# An antibody Fv against an AsnC/Lrp ligand-binding domain

Target sequence: MIAFIMINTSAGAEEEVFNQLYKMEGVLEAHLVYGVYDILVKAEIEETKDKEKEDVVGRIRQIKKVQSTMTLVVLKSH

Starting Fv: VH: EVKLVESEGGLVQPGSSMKFSCTASGFTIRDHNMAWVRQVPGKGLEWVANIYARSTRTDYLDSLKSRFIISRDNAKNILYLQMSSLKSEDTATYYCARGTDDIPFAYWGQGTTLTVSS VL: DIVMTQSQKFMSTSVGDRVSVTCKASQNVFGFLAWYQQKPGQSPKALIYSASTRASGVPDRFTGSGSGTDFTLTINNVQSEDLAYFCQQDFDVVLTFGGGTKLEIK

Modelled complex:
């Protein structure tokens, strides 16, 4: 399933986190943005039955300089 | 066991085209970042191209992007490198590689040699 | 592009020695630095990622250190199969390697 994840980073870490995110497995798009968030990610969330594999949202949250995330799961696309 | 096996290399003339394949086993190629890296005799390692997990995004060494195309066939579990307008400086051993989130080139094939000479 | 420089192309050493291989980036790559080993007749093998973390199965005689622009791979107890070492940054979209350092073993 597809999700958009809005990300805030530690001050000054936006580019560092961005460069880690766009190469992350499951990340389809990464964008540095202006606004209340620093980075917007479009990701594919795998519904794997291999339990204990962190999904992409969990792996993003484990990045040390990621302060907060907000996940928007896509219901419909056009 | 993760395994990557490149197709047979060759000797070609300048201006020719060639396509390498890399057969993957032990994992699903769609779910991982895949790459080609080449080793030029006497010079060392040079990254050629990436194709990213679950997407169609690709990136190339700037000098190669007009002539080289990375692609994959997820159904066959095969990575490709299409090379056109080959030059003598493209002579190298070409490696298929798989990345992880942490390691850009965590697994490597055995390599296949391209020689471009008149 | 970020240029990765390994200033020593060759280093003479002996089995059992301790050696340090250096790598300098032309701009800040933070901790996004990997080290690869290549033995004679073999494909490269990942040794170190994130500047200092050993890849799975890599002996502790390999130690990575540094951040920003200056990085070091320290090899204790050099063995006869130790041959060539390459640094590589994965901070930028365009991935670049150092030119490599080859150990000449007596």
């Amino acid at each position: 399933m597809i999700a958009f994840i809005m990300i805030n980073t530690s001050a000054g870490a936006e580019e560092e986190v961005f460069n880690q995110l766009y190469k992350m497995e499951g990340v389809l798009e990464a964008h540095l943005v202006y606004g209340v968030y620093d980075i917007l990610v479009k990701a594919e969330i795998e519904e794997t039955k291999d339990k204990e594999k962190e999904d992409v949202v969990g792996r993003i949250r484990q990045i040390k300089k990621v302060q907060s995330t907000m996940t928007l799961v896509v219901l419909k696309s056009h | 066991e993760v395994k990557l096996v490149e197709s047979e290399g060759g000797l070609v003339q300048p201006g020719s085209s060639m396509k390498f394949s890399c057969t993957a086993s032990g994992f699903t190629i769609r779910d991982h970042n895949m790459a080609w890296v080449r080793q030029v005799p006497g010079k060392g390692l040079e990254w050629v191209a990436n194709i990213y997990a679950r997407s169609t995004r690709t990136d190339y060494l700037d000098s190669l992007k007009s002539r080289f195309i990375i692609s994959r066939d997820n159904a066959k579990n095969i990575l490709y490198l299409q090379m056109s307008s080959l030059k003598s400086e493209d002579t190298a051993t070409y490696y298929c590689a798989r990345g992880t989130d942490d390691i850009p080139f965590a697994y490597w094939g055995q390599g296949t040699t391209l020689t471009v000479s008149s | 592009d970020i240029v990765m420089t390994q200033s020593q192309k060759f280093m003479s050493t002996s089995v059992g020695d301790r050696v340090s291989v250096t790598c300098k980036a032309s701009q800040n790559v933070f901790g996004f630095l990997a080290w690869y080993q290549q033995k004679p007749g073999q494909s490269p093998k990942a040794l170190i990622y994130s500047a200092s973390t050993r890849a799975s199965g890599v002996p502790d005689r390999f130690t990575g250190s540094g951040s920003g622009t200056d990085f070091t791979l320290t090899i204790n107890n050099v063995q006869s199969e130790d041959l060539a070492y390459f640094c590589q940054q994965d901070f930028d979209v365009v991935l670049t390697f150092g030119g490599g350092t080859k150990l000449e073993i007596k």

The target was an AsnC/Lrp transcription regulator ligand-binding domain-containing protein from Candidatus Methanosuratincola, possibly just one domain of it. The site ran along a helix from Glu15 to Lys23, through a loop at Met24–Val27 and into a strand at Leu28, with Glu44, Glu46 and Arg59 nearby.

Antibody residues carry the prefix H: (heavy chain) or L: (light chain), and target residues carry none. Numbering is sequential along each chain. All structures and binding outcomes here were predicted by computation, and none was measured.

## Around Glu16, Lys23 and the acidic patch

The first trial put lysine in place of L:Phe30, and it underperformed the starting design in silico by a wide margin. The phenylalanine in CDR-L1 had rested against Glu16, whereas the variant could not be placed reliably on the target. A complementary charge was apparently no substitute for the ring.

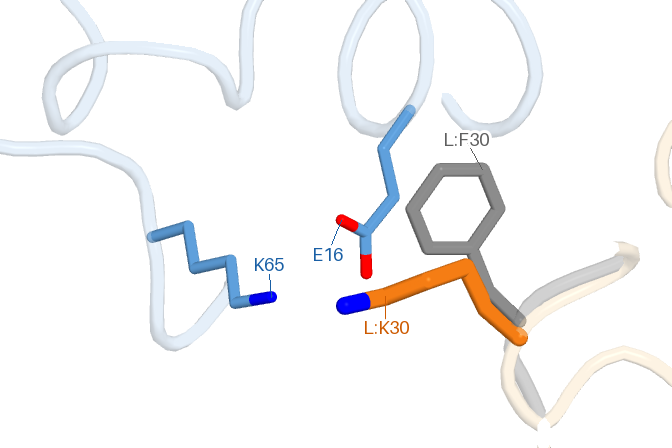
Lysine (orange) in place of L:Phe30 (gray), overlaid on the earlier design's pose, with target Glu16 and Lys65 in blue. These views use one predicted model apiece and draw its polar contacts as dashes; the discussion ignores those that don't recur across predictions.

Histidine in place of H:Asp31 also underperformed. The aspartate had sat near the like-charged Glu46, and the histidine only grazed Glu25 and Glu46. Elsewhere, H:Arg57 stopped packing against Leu28. Relieving the repulsion seems to have brought too little in return.

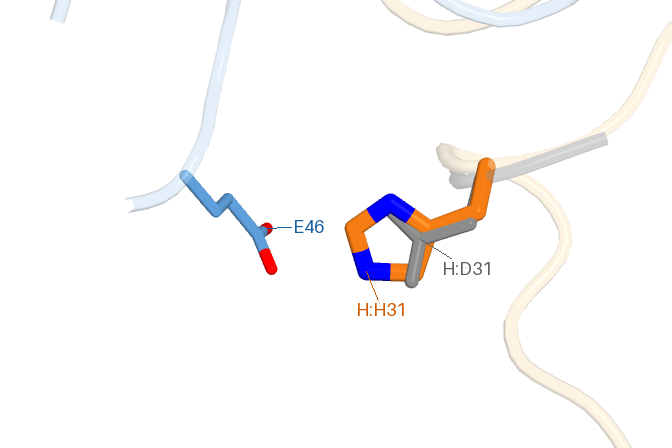
Histidine in place of H:Asp31, with target Glu46.

With glutamate in place of L:Asp90, the Fv underperformed severely. This CDR-L3 residue had hydrogen-bonded to Lys23 through its own backbone, and the variant had no dependable pose. Since the charge was unchanged, the extra side-chain length may have disturbed the loop.

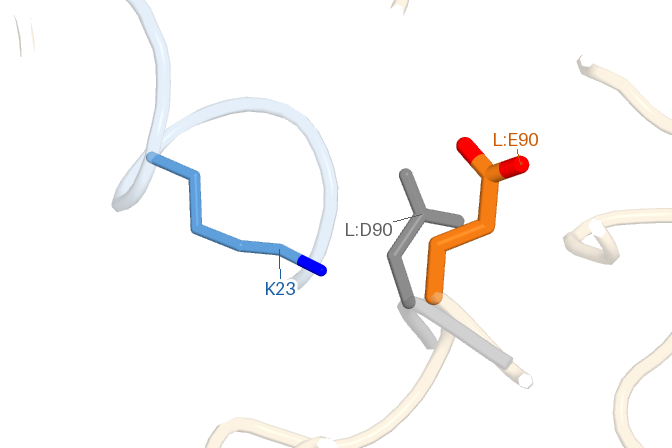
Glutamate in place of L:Asp90, overlaid on the earlier design's pose, with target Lys23.

Arginine in place of H:His32 performed about level with the starting design and was not kept. A hydrogen bond to Glu25 became a salt bridge, suggesting that either kind of polar partner served this carboxylate.

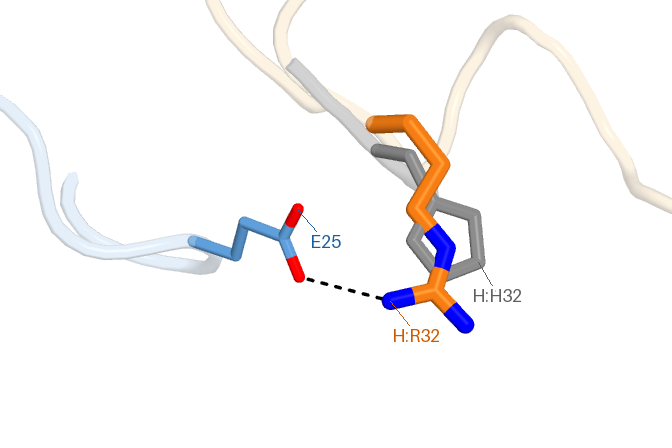
Arginine in place of H:His32, with target Glu25.

Leucine in place of L:Asp90 underperformed by a large margin. No trustworthy complex emerged to compare with the original hydrogen bond to Lys23. Together with the glutamate trial, this suggested a need for a side chain both short and acidic, although the backbone contact alone did not explain why.

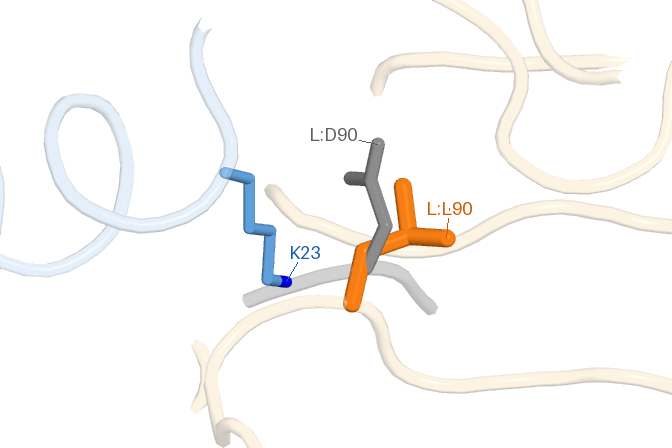
Leucine in place of L:Asp90, with target Lys23.

A variant with serine in place of H:Arg54 underperformed. The arginine in CDR-H2 had packed against Glu44 and formed a salt bridge with Glu46, while serine offered just a hydrogen bond to Glu44. A long, positive side chain probably suited this acidic patch better.

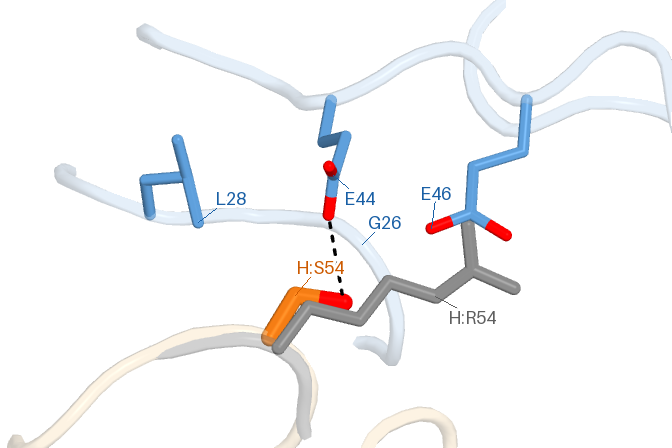
Serine in place of H:Arg54, with target Gly26, Leu28, Glu44 and Glu46.

## The helix from Glu15 to Gln20

Leucine in place of L:Phe91 underperformed in silico. The backbone hydrogen bond to Asn19 survived, but packing shifted from Glu15 and Asn19 to Glu16. Tyr22 gained a hydrogen bond from H:Asp59 and lost the one from the L:Val93 backbone. The smaller side chain seemed to seat CDR-L3 less well on the helix.

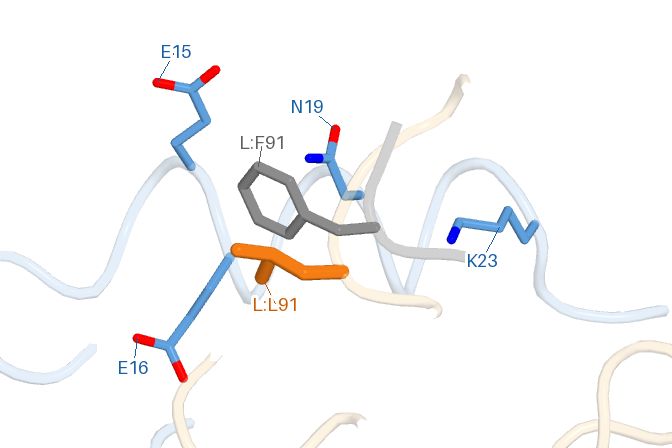
Leucine in place of L:Phe91, with target Glu15, Glu16, Asn19 and Lys23.

Tyrosine in place of H:Asp102 outperformed the starting design and was carried forward in the best design so far. The aspartate in CDR-H3 had made no lasting contact with the target, whereas the tyrosine lay against Gln20. The H:Asp101 backbone also gained a hydrogen bond to Gln20, L:Phe32 packed against Asn19, and L:Asp90 formed a salt bridge with Lys23. The ring may have filled unused space and settled the neighboring loops.

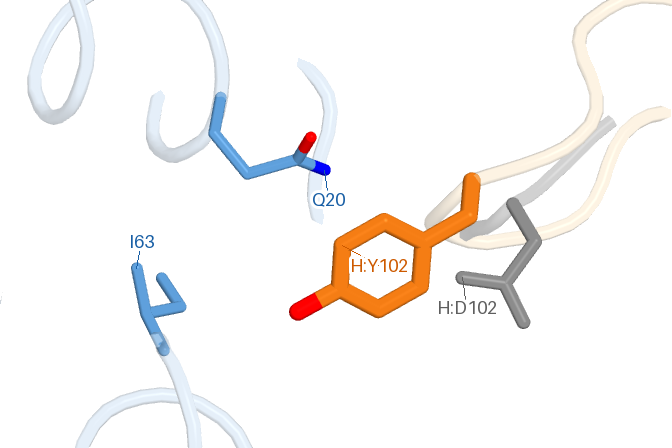
Tyrosine in place of H:Asp102, with target Gln20 and Ile63.

Tyrosine in place of L:Phe30 roughly matched the best design so far, and phenylalanine stayed. Both rings packed against Glu16, so the added hydroxyl appeared to matter little.

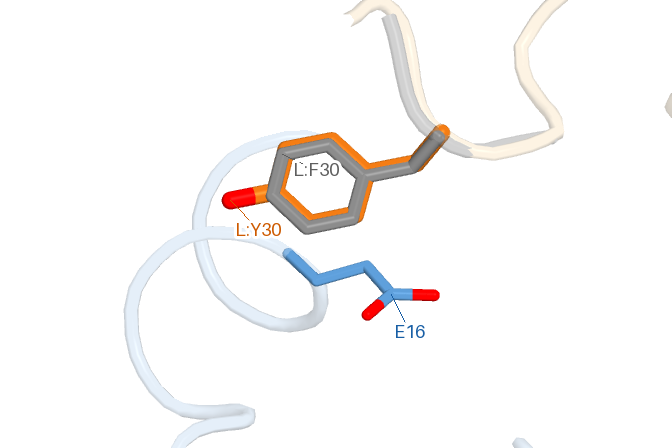
Tyrosine in place of L:Phe30, with target Glu16.

Glutamine in place of L:Phe91 markedly underperformed. It hydrogen-bonded to Glu15 and kept the backbone bond to Asn19, but the packing on both residues disappeared, as did the bond from the H:Asp101 backbone to Gln20. As with leucine, the likely cost was the loss of a broad ring against the helix.

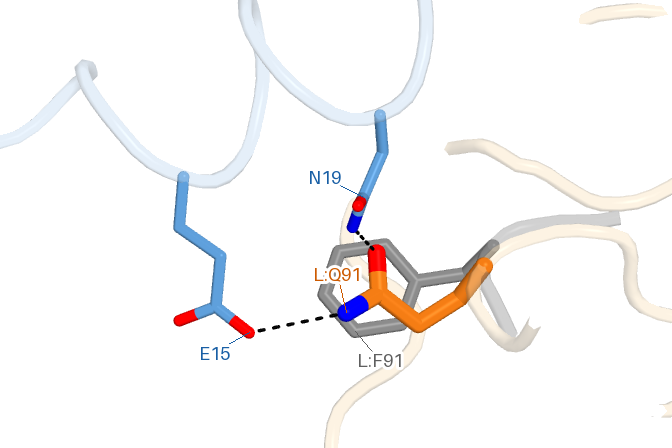
Glutamine in place of L:Phe91, with target Glu15 and Asn19.

## The Tyr22–Leu28 segment and the adjoining helix

With alanine in place of H:Arg57, the design underperformed by far. The arginine had hydrogen-bonded to the backbone of Tyr22, Val27 and Leu28, and without it the pose was uncertain. A guanidinium group can donate to several backbone carbonyls at once, an anchoring role that a methyl group cannot fill.

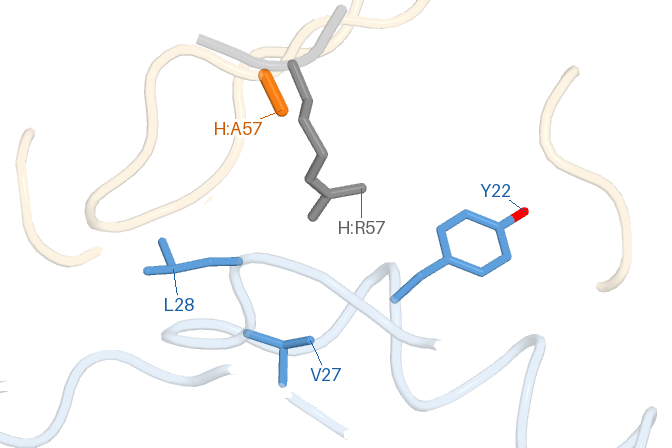
Alanine in place of H:Arg57, with target Tyr22, Val27 and Leu28.

Lysine in place of L:Phe30, now tried alongside H:Tyr102, again underperformed heavily. The ring's contact with Glu16 gave way to an unreliable pose, so the added contacts around CDR-H3 evidently did not compensate.

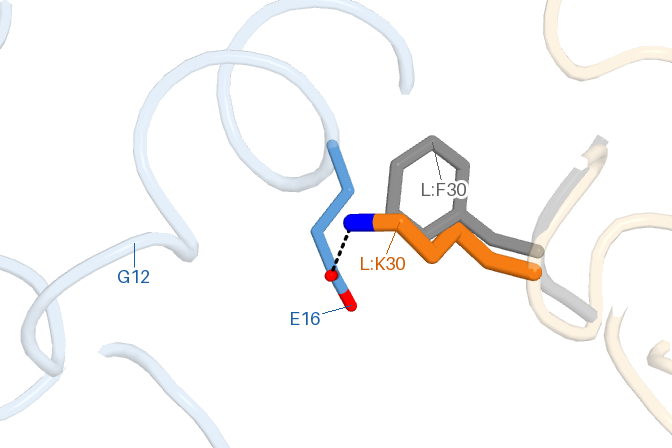
Lysine in place of L:Phe30, with target Gly12 and Glu16.

Tyrosine in place of H:Asp101 greatly underperformed the best design so far. Despite lying near the like-charged Glu25, the aspartate had hydrogen-bonded to that residue's backbone, formed a salt bridge with Arg59, packed against Met24 and bonded to Gln20 through its own backbone. Tyrosine packed against Lys23 and Met24, with a bond from its backbone to Glu25, but lost the links to Arg59 and Gln20. Contacts from H:His32 to Glu25, H:Tyr102 to Gln20 and L:Phe32 to Asn19 also vanished. The bulky, neutral ring probably disrupted a network built around the small carboxylate.

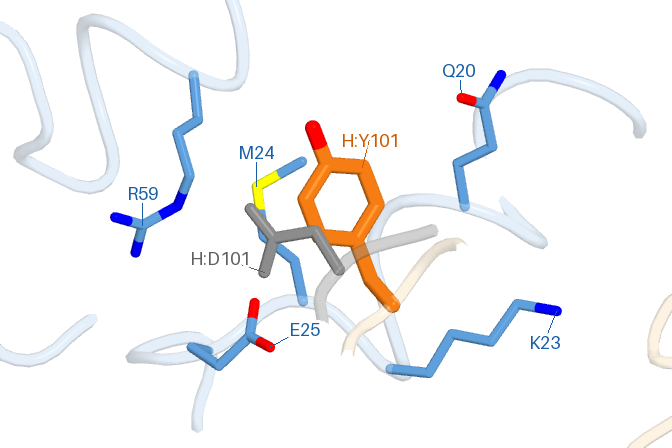
Tyrosine in place of H:Asp101, with target Gln20, Lys23, Met24, Glu25 and Arg59.

Isoleucine in place of L:Phe32 underperformed. The ring had spanned Glu16, Asn19, Gln20 and Lys23, while isoleucine only brushed Glu16. Lys23 gained packing from L:Asp90 and a hydrogen bond from the L:Asp92 backbone, but these apparently did not make up for the uncovered stretch of helix.

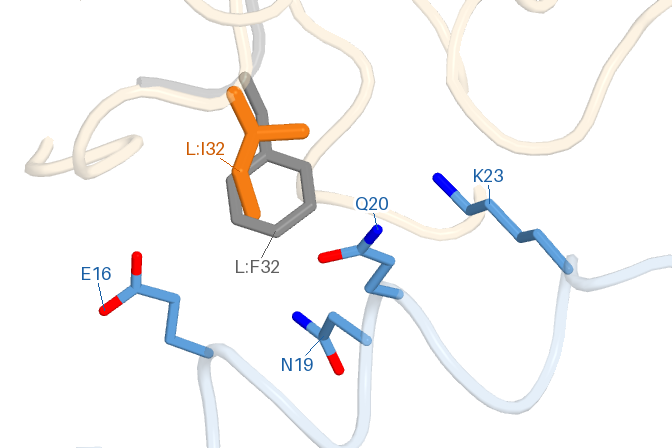
Isoleucine in place of L:Phe32, with target Glu16, Asn19, Gln20 and Lys23.

A trial of methionine in place of L:Phe30 underperformed sharply. Methionine still packed against Glu16, yet L:Phe32 lost its packing on Asn19, and L:Phe91 its packing on Glu15 and Asn19. Because tyrosine was tolerated here and lysine was not, a rigid ring may have been needed to brace the neighboring aromatics.

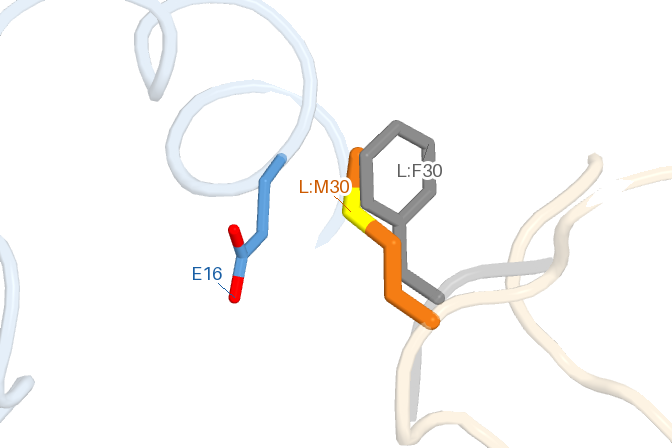
Methionine in place of L:Phe30, with target Glu16.

Phenylalanine in place of H:Tyr52 outperformed the best design so far and was retained. Tyrosine had packed against Lys23, and phenylalanine reached Tyr22 as well. The hydroxyl had made no hydrogen bond to the target, and removing it may have let the ring fit more closely.

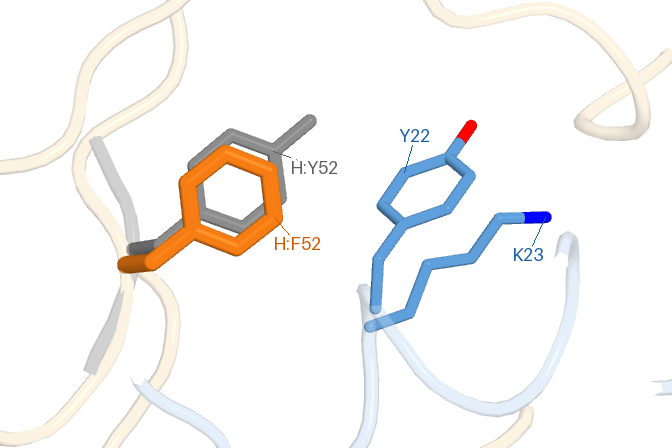
Phenylalanine in place of H:Tyr52, with target Tyr22 and Lys23.

Phenylalanine in place of H:Asp101 underperformed by a wide margin. The aspartate had engaged Gln20, Met24, Glu25 and Arg59, whereas the variant yielded no credible pose. Like tyrosine, this ring presumably could not replace a compact, charged side chain.

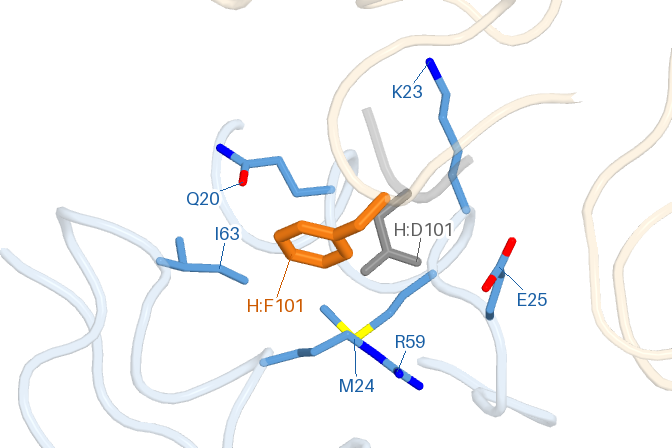
Phenylalanine in place of H:Asp101, with target Gln20, Lys23, Met24, Glu25, Arg59 and Ile63.

## The interface as a whole

The best design overall carried two mutations, tyrosine in place of H:Asp102 and phenylalanine in place of H:Tyr52. It far outperformed the starting Fv in silico, and its interface was modelled with confidence.

Final Fv: VH: EVKLVESEGGLVQPGSSMKFSCTASGFTIRDHNMAWVRQVPGKGLEWVANIFARSTRTDYLDSLKSRFIISRDNAKNILYLQMSSLKSEDTATYYCARGTDYIPFAYWGQGTTLTVSS VL: DIVMTQSQKFMSTSVGDRVSVTCKASQNVFGFLAWYQQKPGQSPKALIYSASTRASGVPDRFTGSGSGTDFTLTINNVQSEDLAYFCQQDFDVVLTFGGGTKLEIK

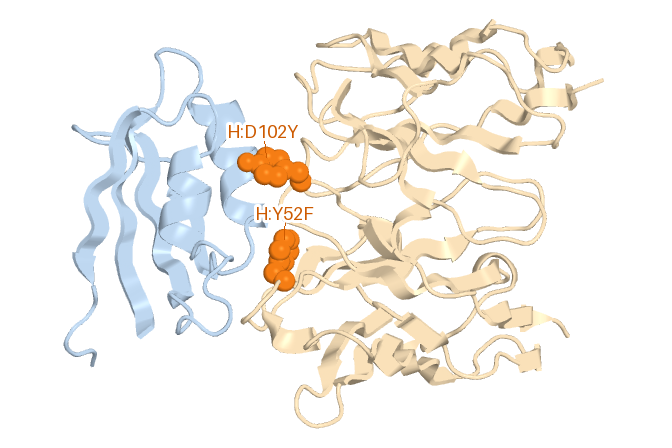
The final complex, with the target in pale blue, the Fv in pale orange and the mutated side chains as orange spheres.

The predictions favored aromatic rings along the target's helix, polar though its surface is. These were phenylalanine or tyrosine at L:30 against Glu16, phenylalanine at L:32 and L:91 over Glu15 to Gln20, tyrosine at H:102 against Gln20, and phenylalanine at H:52 against Tyr22 and Lys23.

Around these rings, the predictions favored specific polar partners: aspartate at L:90 for Lys23, aspartate at H:101 for Arg59 and the Glu25 backbone, arginine at H:57 for the backbone of Tyr22 and Val27, and arginine at H:54 for the Glu44–Glu46 patch. Either histidine or arginine at H:32 served Glu25.

They disfavored replacing the light-chain rings with aliphatic or flexible polar side chains, shortening the arginines at H:54 and H:57, and enlarging the aspartates at L:90 and H:101. Charge alone was a poor guide, since neither placing lysine near Glu16 nor removing the acids near Glu25 and Glu46 improved predicted binding.